Designing a nanobody against YcnE

A largely helical protein surface poses a problem of mixed chemistry: a binder must cover exposed nonpolar side chains while accommodating the charged and polar groups between them. The target here was YcnE from Acetonema longum, and the binder was a 116-residue nanobody.

Target sequence: MIVVHAKSKIKPECIEAFLEQAEIVIRATRAEAGCISYQLMADTVSNDSFMFVEEWTDREALDRHFKTPHFAAFGSTVKDMRLDRSVKVFQAEEIKI

Starting binder: QVQLQESGGGLVQAGGSLRLSCVASGRIDDDNTGVWFRQAPGKERKFVAAIGGDETFYAESVKGRFTISRDNAKNTVHLQMNSLKPEDTAVYYCHSQNYLEGLDYWGKGTQVTVSS

Modelled complex:
């Protein structure tokens, strides 16, 4: 399983527009084959900080996601809204407790 | 370096049609995503349509009126614009990206003017 943590710090004046764009990409991405989960989380202490938390069946599914038109539309639209960005990708296996 | 050149813009009456083309000077294939943006005077640049592989994605304002397509043999992305409205008046920009390779190219833009 592939886990992605995509963090963004958003210009205060762009947050509403960013969240609107995030909803669009989330709905399109959840329909992709190999998308297990895809959601945007907000930092309750830092109101300009957000993280996409993503789960993919494998690396091939993630690579296909990067080639989708909805990913390109999102990325190009929100590029200038960000103050900071970091992406971490993990190969992971769920441990049942 | 890949360079992008848009063509097919111009003046058209409302309800008319235009076909935009974006030709790349280098290789464009299924690993690249082709995107159209537009910018009206005094407005920010807005997404119009994108194509990646066999999939397409449209802004809500153009769904059913605009069709994006590409011809990999000619390194070309097209935007067929039907049922044009005065609100579609803008400079249209073509954009090509390969996210995995970090490649990102923009055209110079082509003017579309829709008169009532």
């Amino acid at each position: 399983m592939i886990v992605v943590h995509a963090k963004s710090k958003i210009k205060p004046e762009c947050i509403e527009a960013f969240l609107e764009q995030a909803e669009i990409v989330i709905r399109a991405t959840r329909a992709e084959a190999g998308c297990i989960s895809y959601q945007l989380m907000a930092d309750t202490v830092s109101n300009d900080s957000f993280m996409f938390v993503e789960e993919w069946t494998d690396r091939e599914a993630l690579d296909r996601h990067f080639k989708t038109p909805h990913f390109a539309a999102f990325g190009s639209t929100v590029k200038d809204m960000r103050l900071d960005r970091s992406v971490k990708v993990f190969q992971a296996e769920e441990i049942k407790i | 370096q890949v360079q992008l050149q848009e063509s097919g813009g111009g003046l058209v009456q409302a309800g008319g049609s235009l076909r935009l083309s974006c030709v790349a000077s280098g290789r464009i294939d299924d690993d690249n995503t082709g995107v159209w943006f537009r910018q009206a005077p005094g407005k920010e640049r807005k997404f119009v349509a994108a194509i990646g592989g066999d999939e397409t994605f449209y802004a809500e304002s153009v769904k059913g009126r605009f069709t994006i397509s590409r011809d990999n043999a000619k390194n070309t992305v097209h935007l067929q614009m039907n049922s044009l409205k005065p609100e579609d008046t803008a400079v249209y920009y073509c954009h090509s990206q390969n996210y995995l390779e970090g490649l990102d190219y923009w055209g110079k833009g082509t003017q579309v003017t829709v008169s009532s």

All structures and outcomes were computed, with predicted interfaces taking the place of laboratory measurements. Residues are numbered sequentially along each chain, not by an antibody convention. Every swap was made in the binder, on the running best, which at first was the starting design.

1. Asp30Ser removed a negative charge from CDR1, at a residue with no lasting contact with the target. This variant was predicted to bind about as well as the running best. Ser30 found no partner either, so the position probably mattered little to the interface. The starting design was kept.

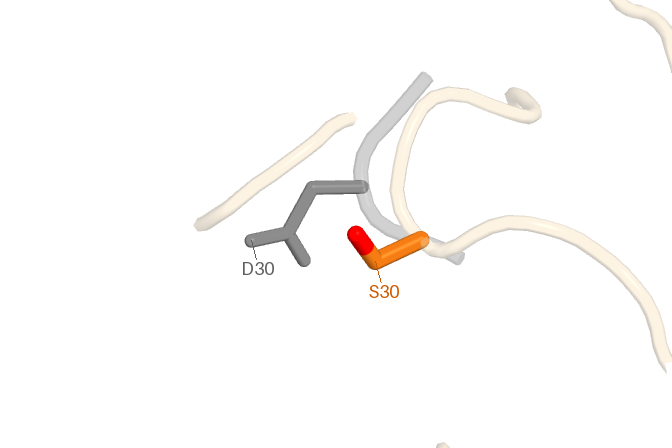
Asp30Ser, with no target residue near enough to draw; close-ups show the old side chain in gray, the new one in orange and target residues in blue. Throughout, dashed lines are the polar contacts of just the one model drawn; the description keeps to bonds found in a majority of the models.

2. Phe57Val replaced a CDR2 ring that lay against target Ile24, Pro69, His70 and Ala73. Upon this swap, the complex was predicted to form less readily. Val57 reached only Pro69. Elsewhere, small packing gains came with the loss of the salt bridge from binder Asp31 to target Lys67 and the hydrogen bond from binder Gln97 to target Ser76. Valine was probably too short to span the patch, and Phe57 stayed.

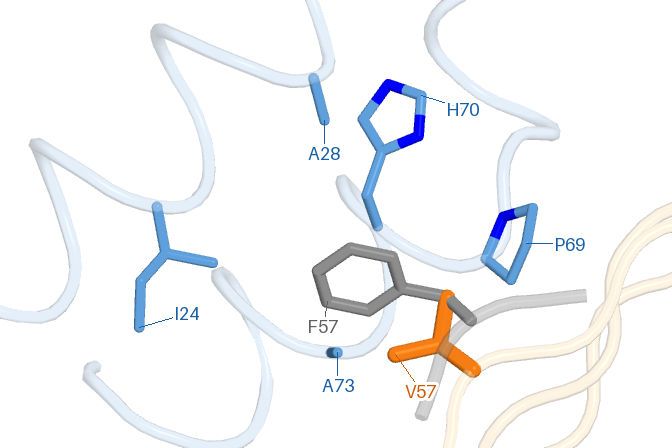
Phe57Val beside target Ile24, Ala28, Pro69, His70 and Ala73.

3. Gly52Arg/Tyr99Ile/Asp104Asn altered CDR2 and CDR3 together. Gly52 had only grazed target Lys67 and Pro69; Tyr99 had rested against target Phe66 and Phe71 and hydrogen-bonded to Arg85; Asp104 had formed a salt bridge with target Lys79. Carrying these swaps, the modelled complex appeared far less stable than the running best. No reliable binding arrangement emerged. Losing the ring, losing the acid or placing arginine near a lysine could each have contributed, and none was kept.

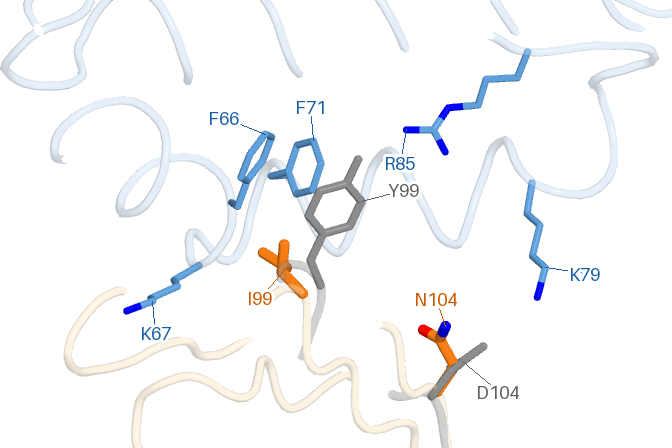
Tyr99Ile and Asp104Asn, overlaid on the earlier design's pose, with target Phe66, Lys67, Phe71, Lys79 and Arg85.

4. Asp29Ser/Asp30Ser/Gly52Asn replaced two CDR1 acids that had no lasting target contact, along with the glycine at the edge of target Lys67 and Pro69. Relative to the running best, the set strengthened the predicted association. The serines remained unengaged, while Asn52 hydrogen-bonded to the Lys67 backbone and fitted against Lys67 and Pro69. This made Asn52 a plausible contributor, although its effect was not separated from those of the serines. All three swaps were carried forward.

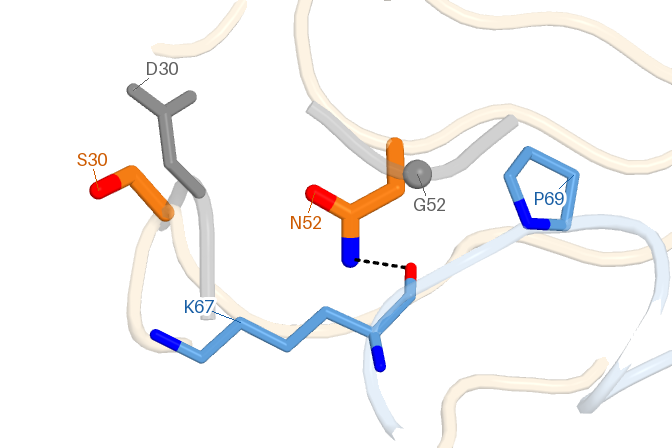
Gly52Asn and Asp30Ser, shown with target Lys67 and Pro69.

5. Val35Thr/Phe57Ser/Gln97Asn changed a valine that brushed target Ala72, the ring covering target Ile24, Pro69, His70 and Ala73, and a glutamine that touched Ala72 and hydrogen-bonded to target Ser76. Set against the running best, the variant was predicted to be a much weaker binder. It could not be placed dependably on the target. Losing the ring was a reasonable suspect after trial 2, but the other swaps may have shared the cost. The set was discarded.

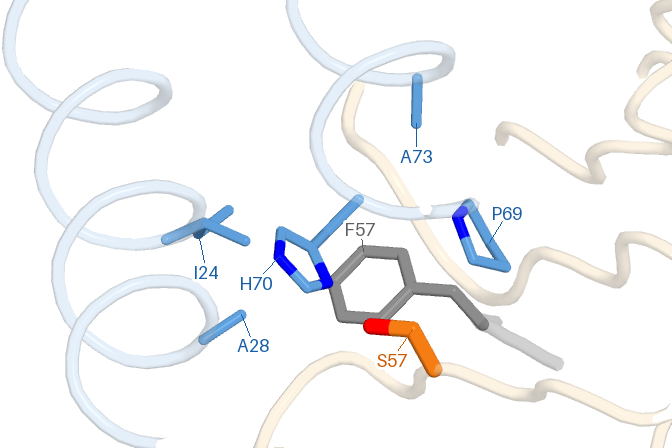
Phe57Ser beside target Ile24, Ala28, Pro69, His70 and Ala73.

6. Thr33Val exchanged a hydroxyl for a methyl in CDR1. Thr33 had hydrogen-bonded to the backbone of target Lys67 and touched target Ala72. With valine in place, computed binding was stronger than for the running best. Val33 nestled against both Lys67 and Ala72, while binder Asn52 lost its packing with Lys67 but kept its backbone hydrogen bond. A hydroxyl must shed water to bond at an interface, so a nonpolar group of similar shape may have been the better bargain. Val33 joined the running best.

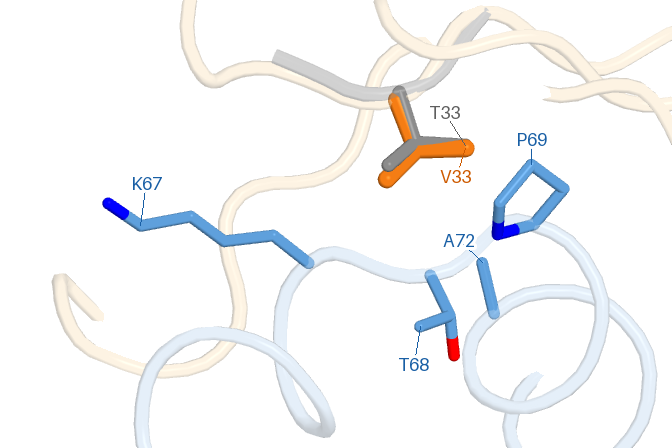
Thr33Val among target Lys67, Thr68, Pro69 and Ala72.

7. Asp31Pro replaced the CDR1 acid that lay along target Lys67 and formed a salt bridge with it. This variant was predicted to be a far weaker binder than the running best. Its position on the target was uncertain. Proline offers lysine no polar side chain and also restricts the backbone, so either a lost partner or a distorted loop could have been responsible. Asp31 was retained.

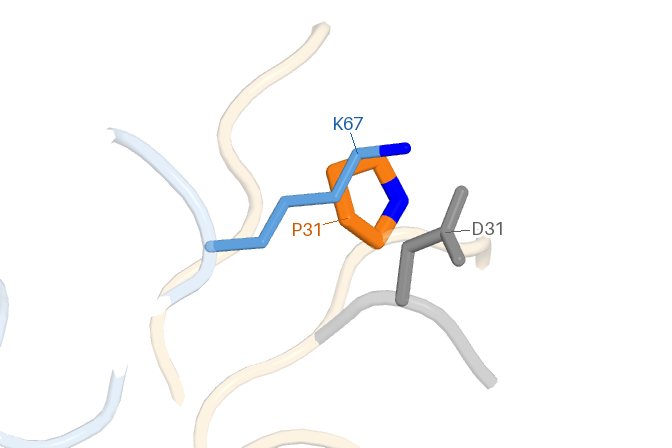
Asp31Pro, overlaid on the earlier design's pose, with target Lys67.

8. Ile51Gln put a polar side chain at a CDR2 position that only skimmed target Pro69. Upon this swap, the complex was predicted to form much less readily. Gln51 skimmed Pro69 just as before, so the contacts did not explain the result. This isoleucine commonly points into a nanobody's core, and it may have supported the loop from behind. Ile51 stayed.

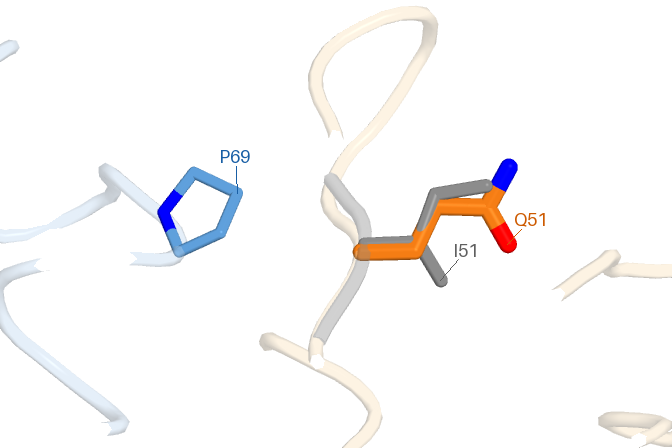
Ile51Gln near target Pro69.

9. Asp31Asn/Phe57Leu/Leu100Pro touched all three CDRs. Asp31 had paired with target Lys67, Phe57 had covered the patch around target Pro69 and His70, and Leu100 had leaned against target Asp63 and Phe66. Carrying these swaps, the modelled complex appeared much less stable than the running best. No trustworthy interface was obtained. Reduced nonpolar coverage or a proline-constrained CDR3 might have accounted for this, but the effects could not be separated. The running best was unchanged.

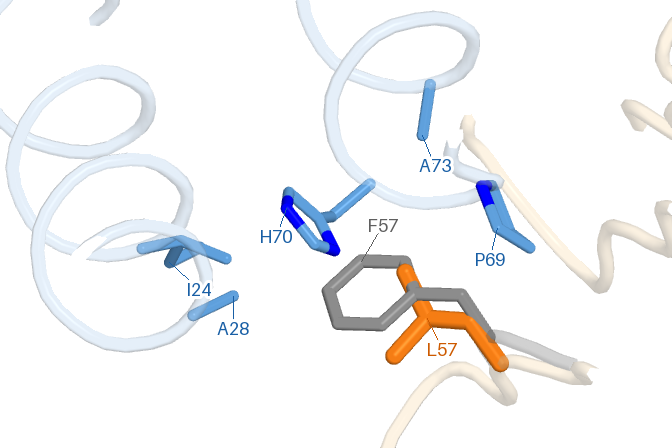
Phe57Leu beside target Ile24, Ala28, Pro69, His70 and Ala73.

10. Val35Ile/Asn52Asp/Thr56Met changed two residues with marginal contacts, to target Ala72 and Pro69 respectively, and the asparagine that bonded to the target Lys67 backbone and touched Pro69. Relative to the running best, the set greatly weakened the predicted association. The binder had no well-defined placement. Aspartate cannot donate a side-chain hydrogen bond to a backbone carbonyl, and the larger side chains may have caused crowding, but neither explanation was isolated. None of the swaps was kept.

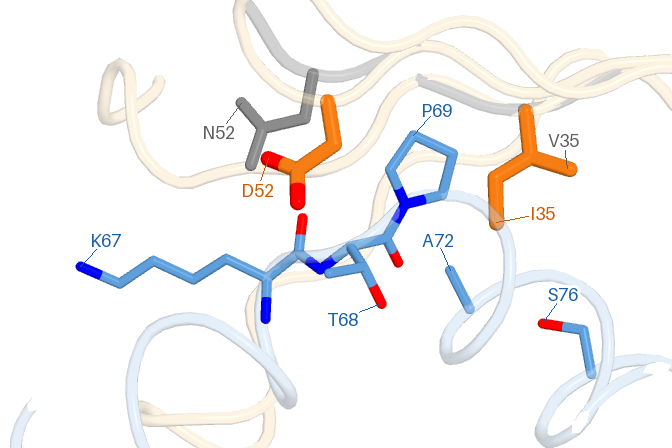
Asn52Asp and Val35Ile, overlaid on the earlier design's pose, with target Lys67, Thr68, Pro69, Ala72 and Ser76.

11. Gln97Asp shortened and charged the CDR3 residue that touched target Ala72 and hydrogen-bonded to target Ser76. Set against the running best, the variant was predicted to be a roughly equivalent binder. Asp97 kept the Ala72 contact but lost the hydrogen bond, which suggested that this bond contributed little overall. Gln97 remained in the running best.

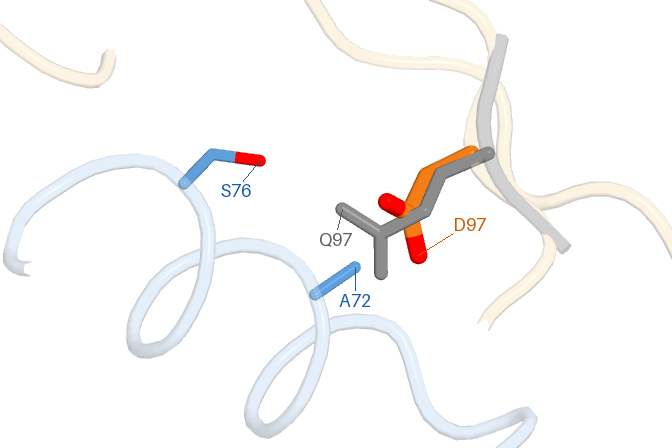
Gln97Asp beside target Ala72 and Ser76.

12. Tyr99Gly removed the side chain that met target Phe66 and Phe71 and hydrogen-bonded to target Arg85. With glycine in place, computed binding was far weaker than for the running best. Gly99 made only glancing contact with target Phe66 and Lys67. Binder Asn98 gained a hydrogen bond to Lys67 and binder Leu100 shifted from target Asp63 toward Phe71, while the Asp31 salt bridge disappeared. The rearrangement apparently could not replace a ring that served both aromatic and polar neighbours, and Tyr99 stayed.

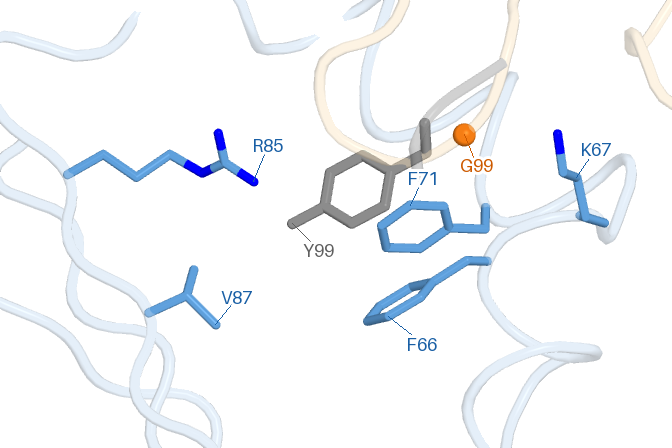
Tyr99Gly among target Phe66, Lys67, Phe71, Arg85 and Val87.

13. Ile51Phe/Thr56Ser/Asp104Thr changed two CDR2 residues at the fringe of target Pro69 and the acid paired with target Lys79. This variant was predicted to bind far more weakly than the running best. No convincing complex emerged. Position 51 had already proved sensitive, and Asp104 had also been replaced in trial 3, but this combination established neither as the cause. It was set aside.

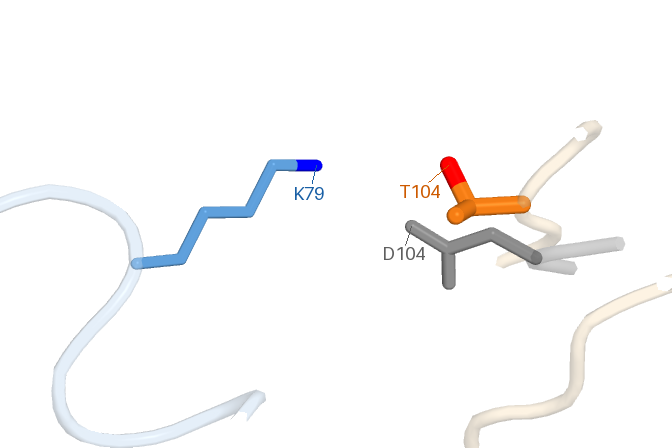
Asp104Thr, overlaid on the earlier design's pose, with target Lys79.

14. Gln97Val put a short, branched, nonpolar residue where glutamine had touched target Ala72 and bonded to target Ser76. Upon this swap, the complex was predicted to form more readily. Val97 scarcely reached Ala72, but binder framework residue Phe37 gained contact with target Thr77. Shortening alone had not helped with aspartate, so valine may have allowed a closer fit without burying a polar group. Val97 was carried forward.

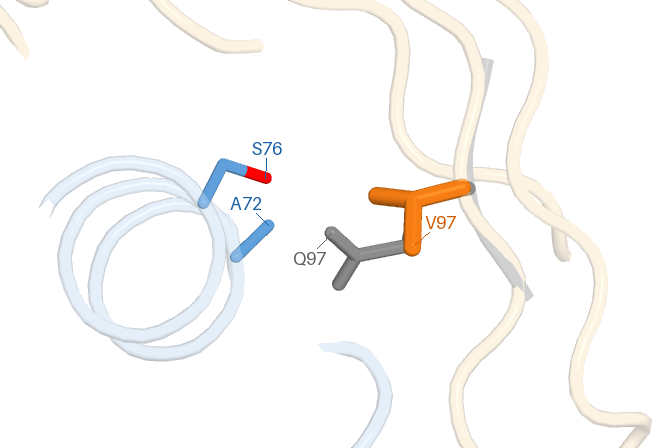
Gln97Val beside target Ala72 and Ser76.

15. Asn52Ser shortened the residue that hydrogen-bonded to the target Lys67 backbone and lay against target Pro69. Carrying this swap, the modelled complex appeared about as stable as the running best. Ser52 preserved the hydrogen bond, and binder Val33 took up contact with Pro69 as position 52 lost it. Either small, neutral hydrogen-bond donor seemed adequate, and Asn52 was retained.

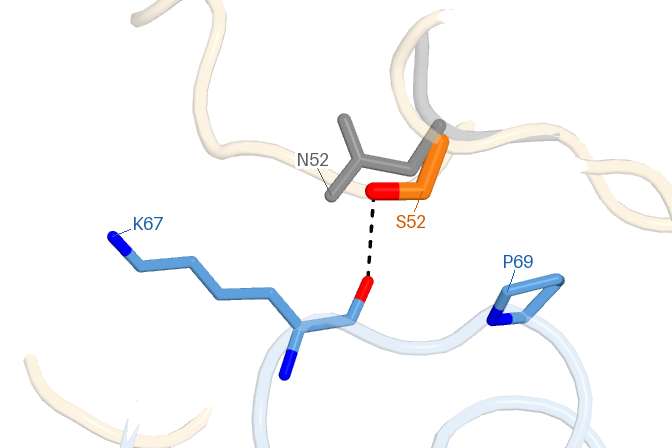
Asn52Ser beside target Lys67 and Pro69.

16. Asp31Gln replaced the acid that lay along target Lys67, and was salt-bridged to it, with a longer, neutral amide. Relative to the running best, the swap left the predicted association essentially unaltered. Gln31 hydrogen-bonded to Lys67 instead. The charge therefore seemed dispensable, and proline's cost in trial 7 more likely reflected backbone restriction or the lack of any polar partner. Asp31 stayed.

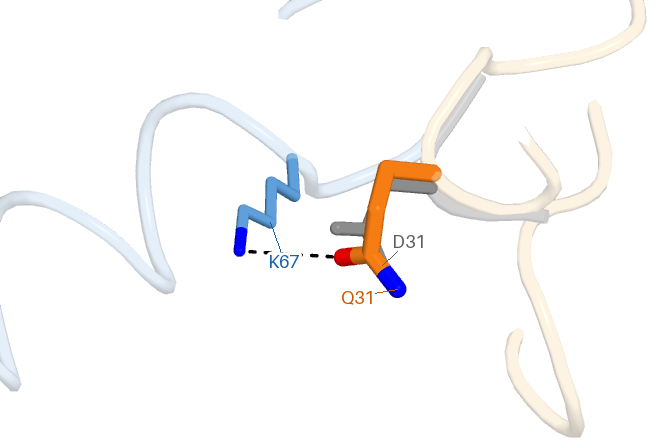
Asp31Gln beside target Lys67.

The overall best design came from trial 14 and carried Asp29Ser/Asp30Ser/Thr33Val/Gly52Asn/Gln97Val. It was predicted to bind far better than the start, with a confidently modelled interface.

Final binder: QVQLQESGGGLVQAGGSLRLSCVASGRISSDNVGVWFRQAPGKERKFVAAINGDETFYAESVKGRFTISRDNAKNTVHLQMNSLKPEDTAVYYCHSVNYLEGLDYWGKGTQVTVSS

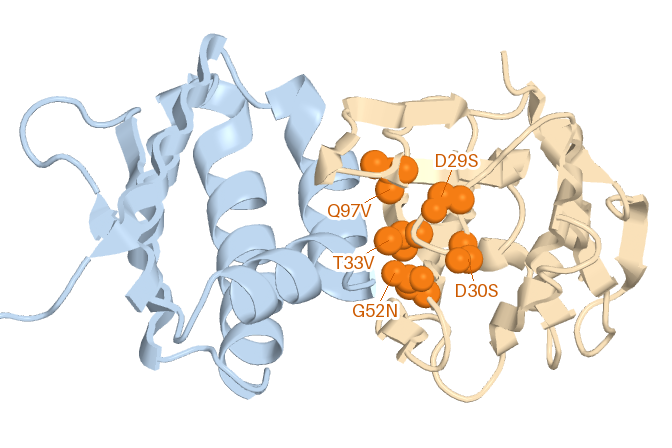
The whole final complex, with the target in pale blue, the binder in pale orange and side chains that differ from the start as orange spheres.

For this target, the predictions favored aromatic anchors: binder Phe57 across target Ile24, Pro69, His70 and Ala73, and binder Tyr99 against target Phe66, Phe71 and Arg85. Near target Ala72, they favored valine at binder positions 33 and 97, even at the expense of hydrogen bonds. Target Lys67 was suited by a polar partner at binder position 31, aspartate or glutamine, and by asparagine or serine at binder position 52 for its backbone.

Binder Phe37, Phe47, Ala50, Glu55, His95, Leu100 and Asp104 completed the modelled interface, the last pairing with target Lys79, although none was tested alone. The predictions argued against shrinking either aromatic anchor, putting proline at position 31, or replacing Ile51 with a polar residue such as glutamine, despite its slight contact with the target.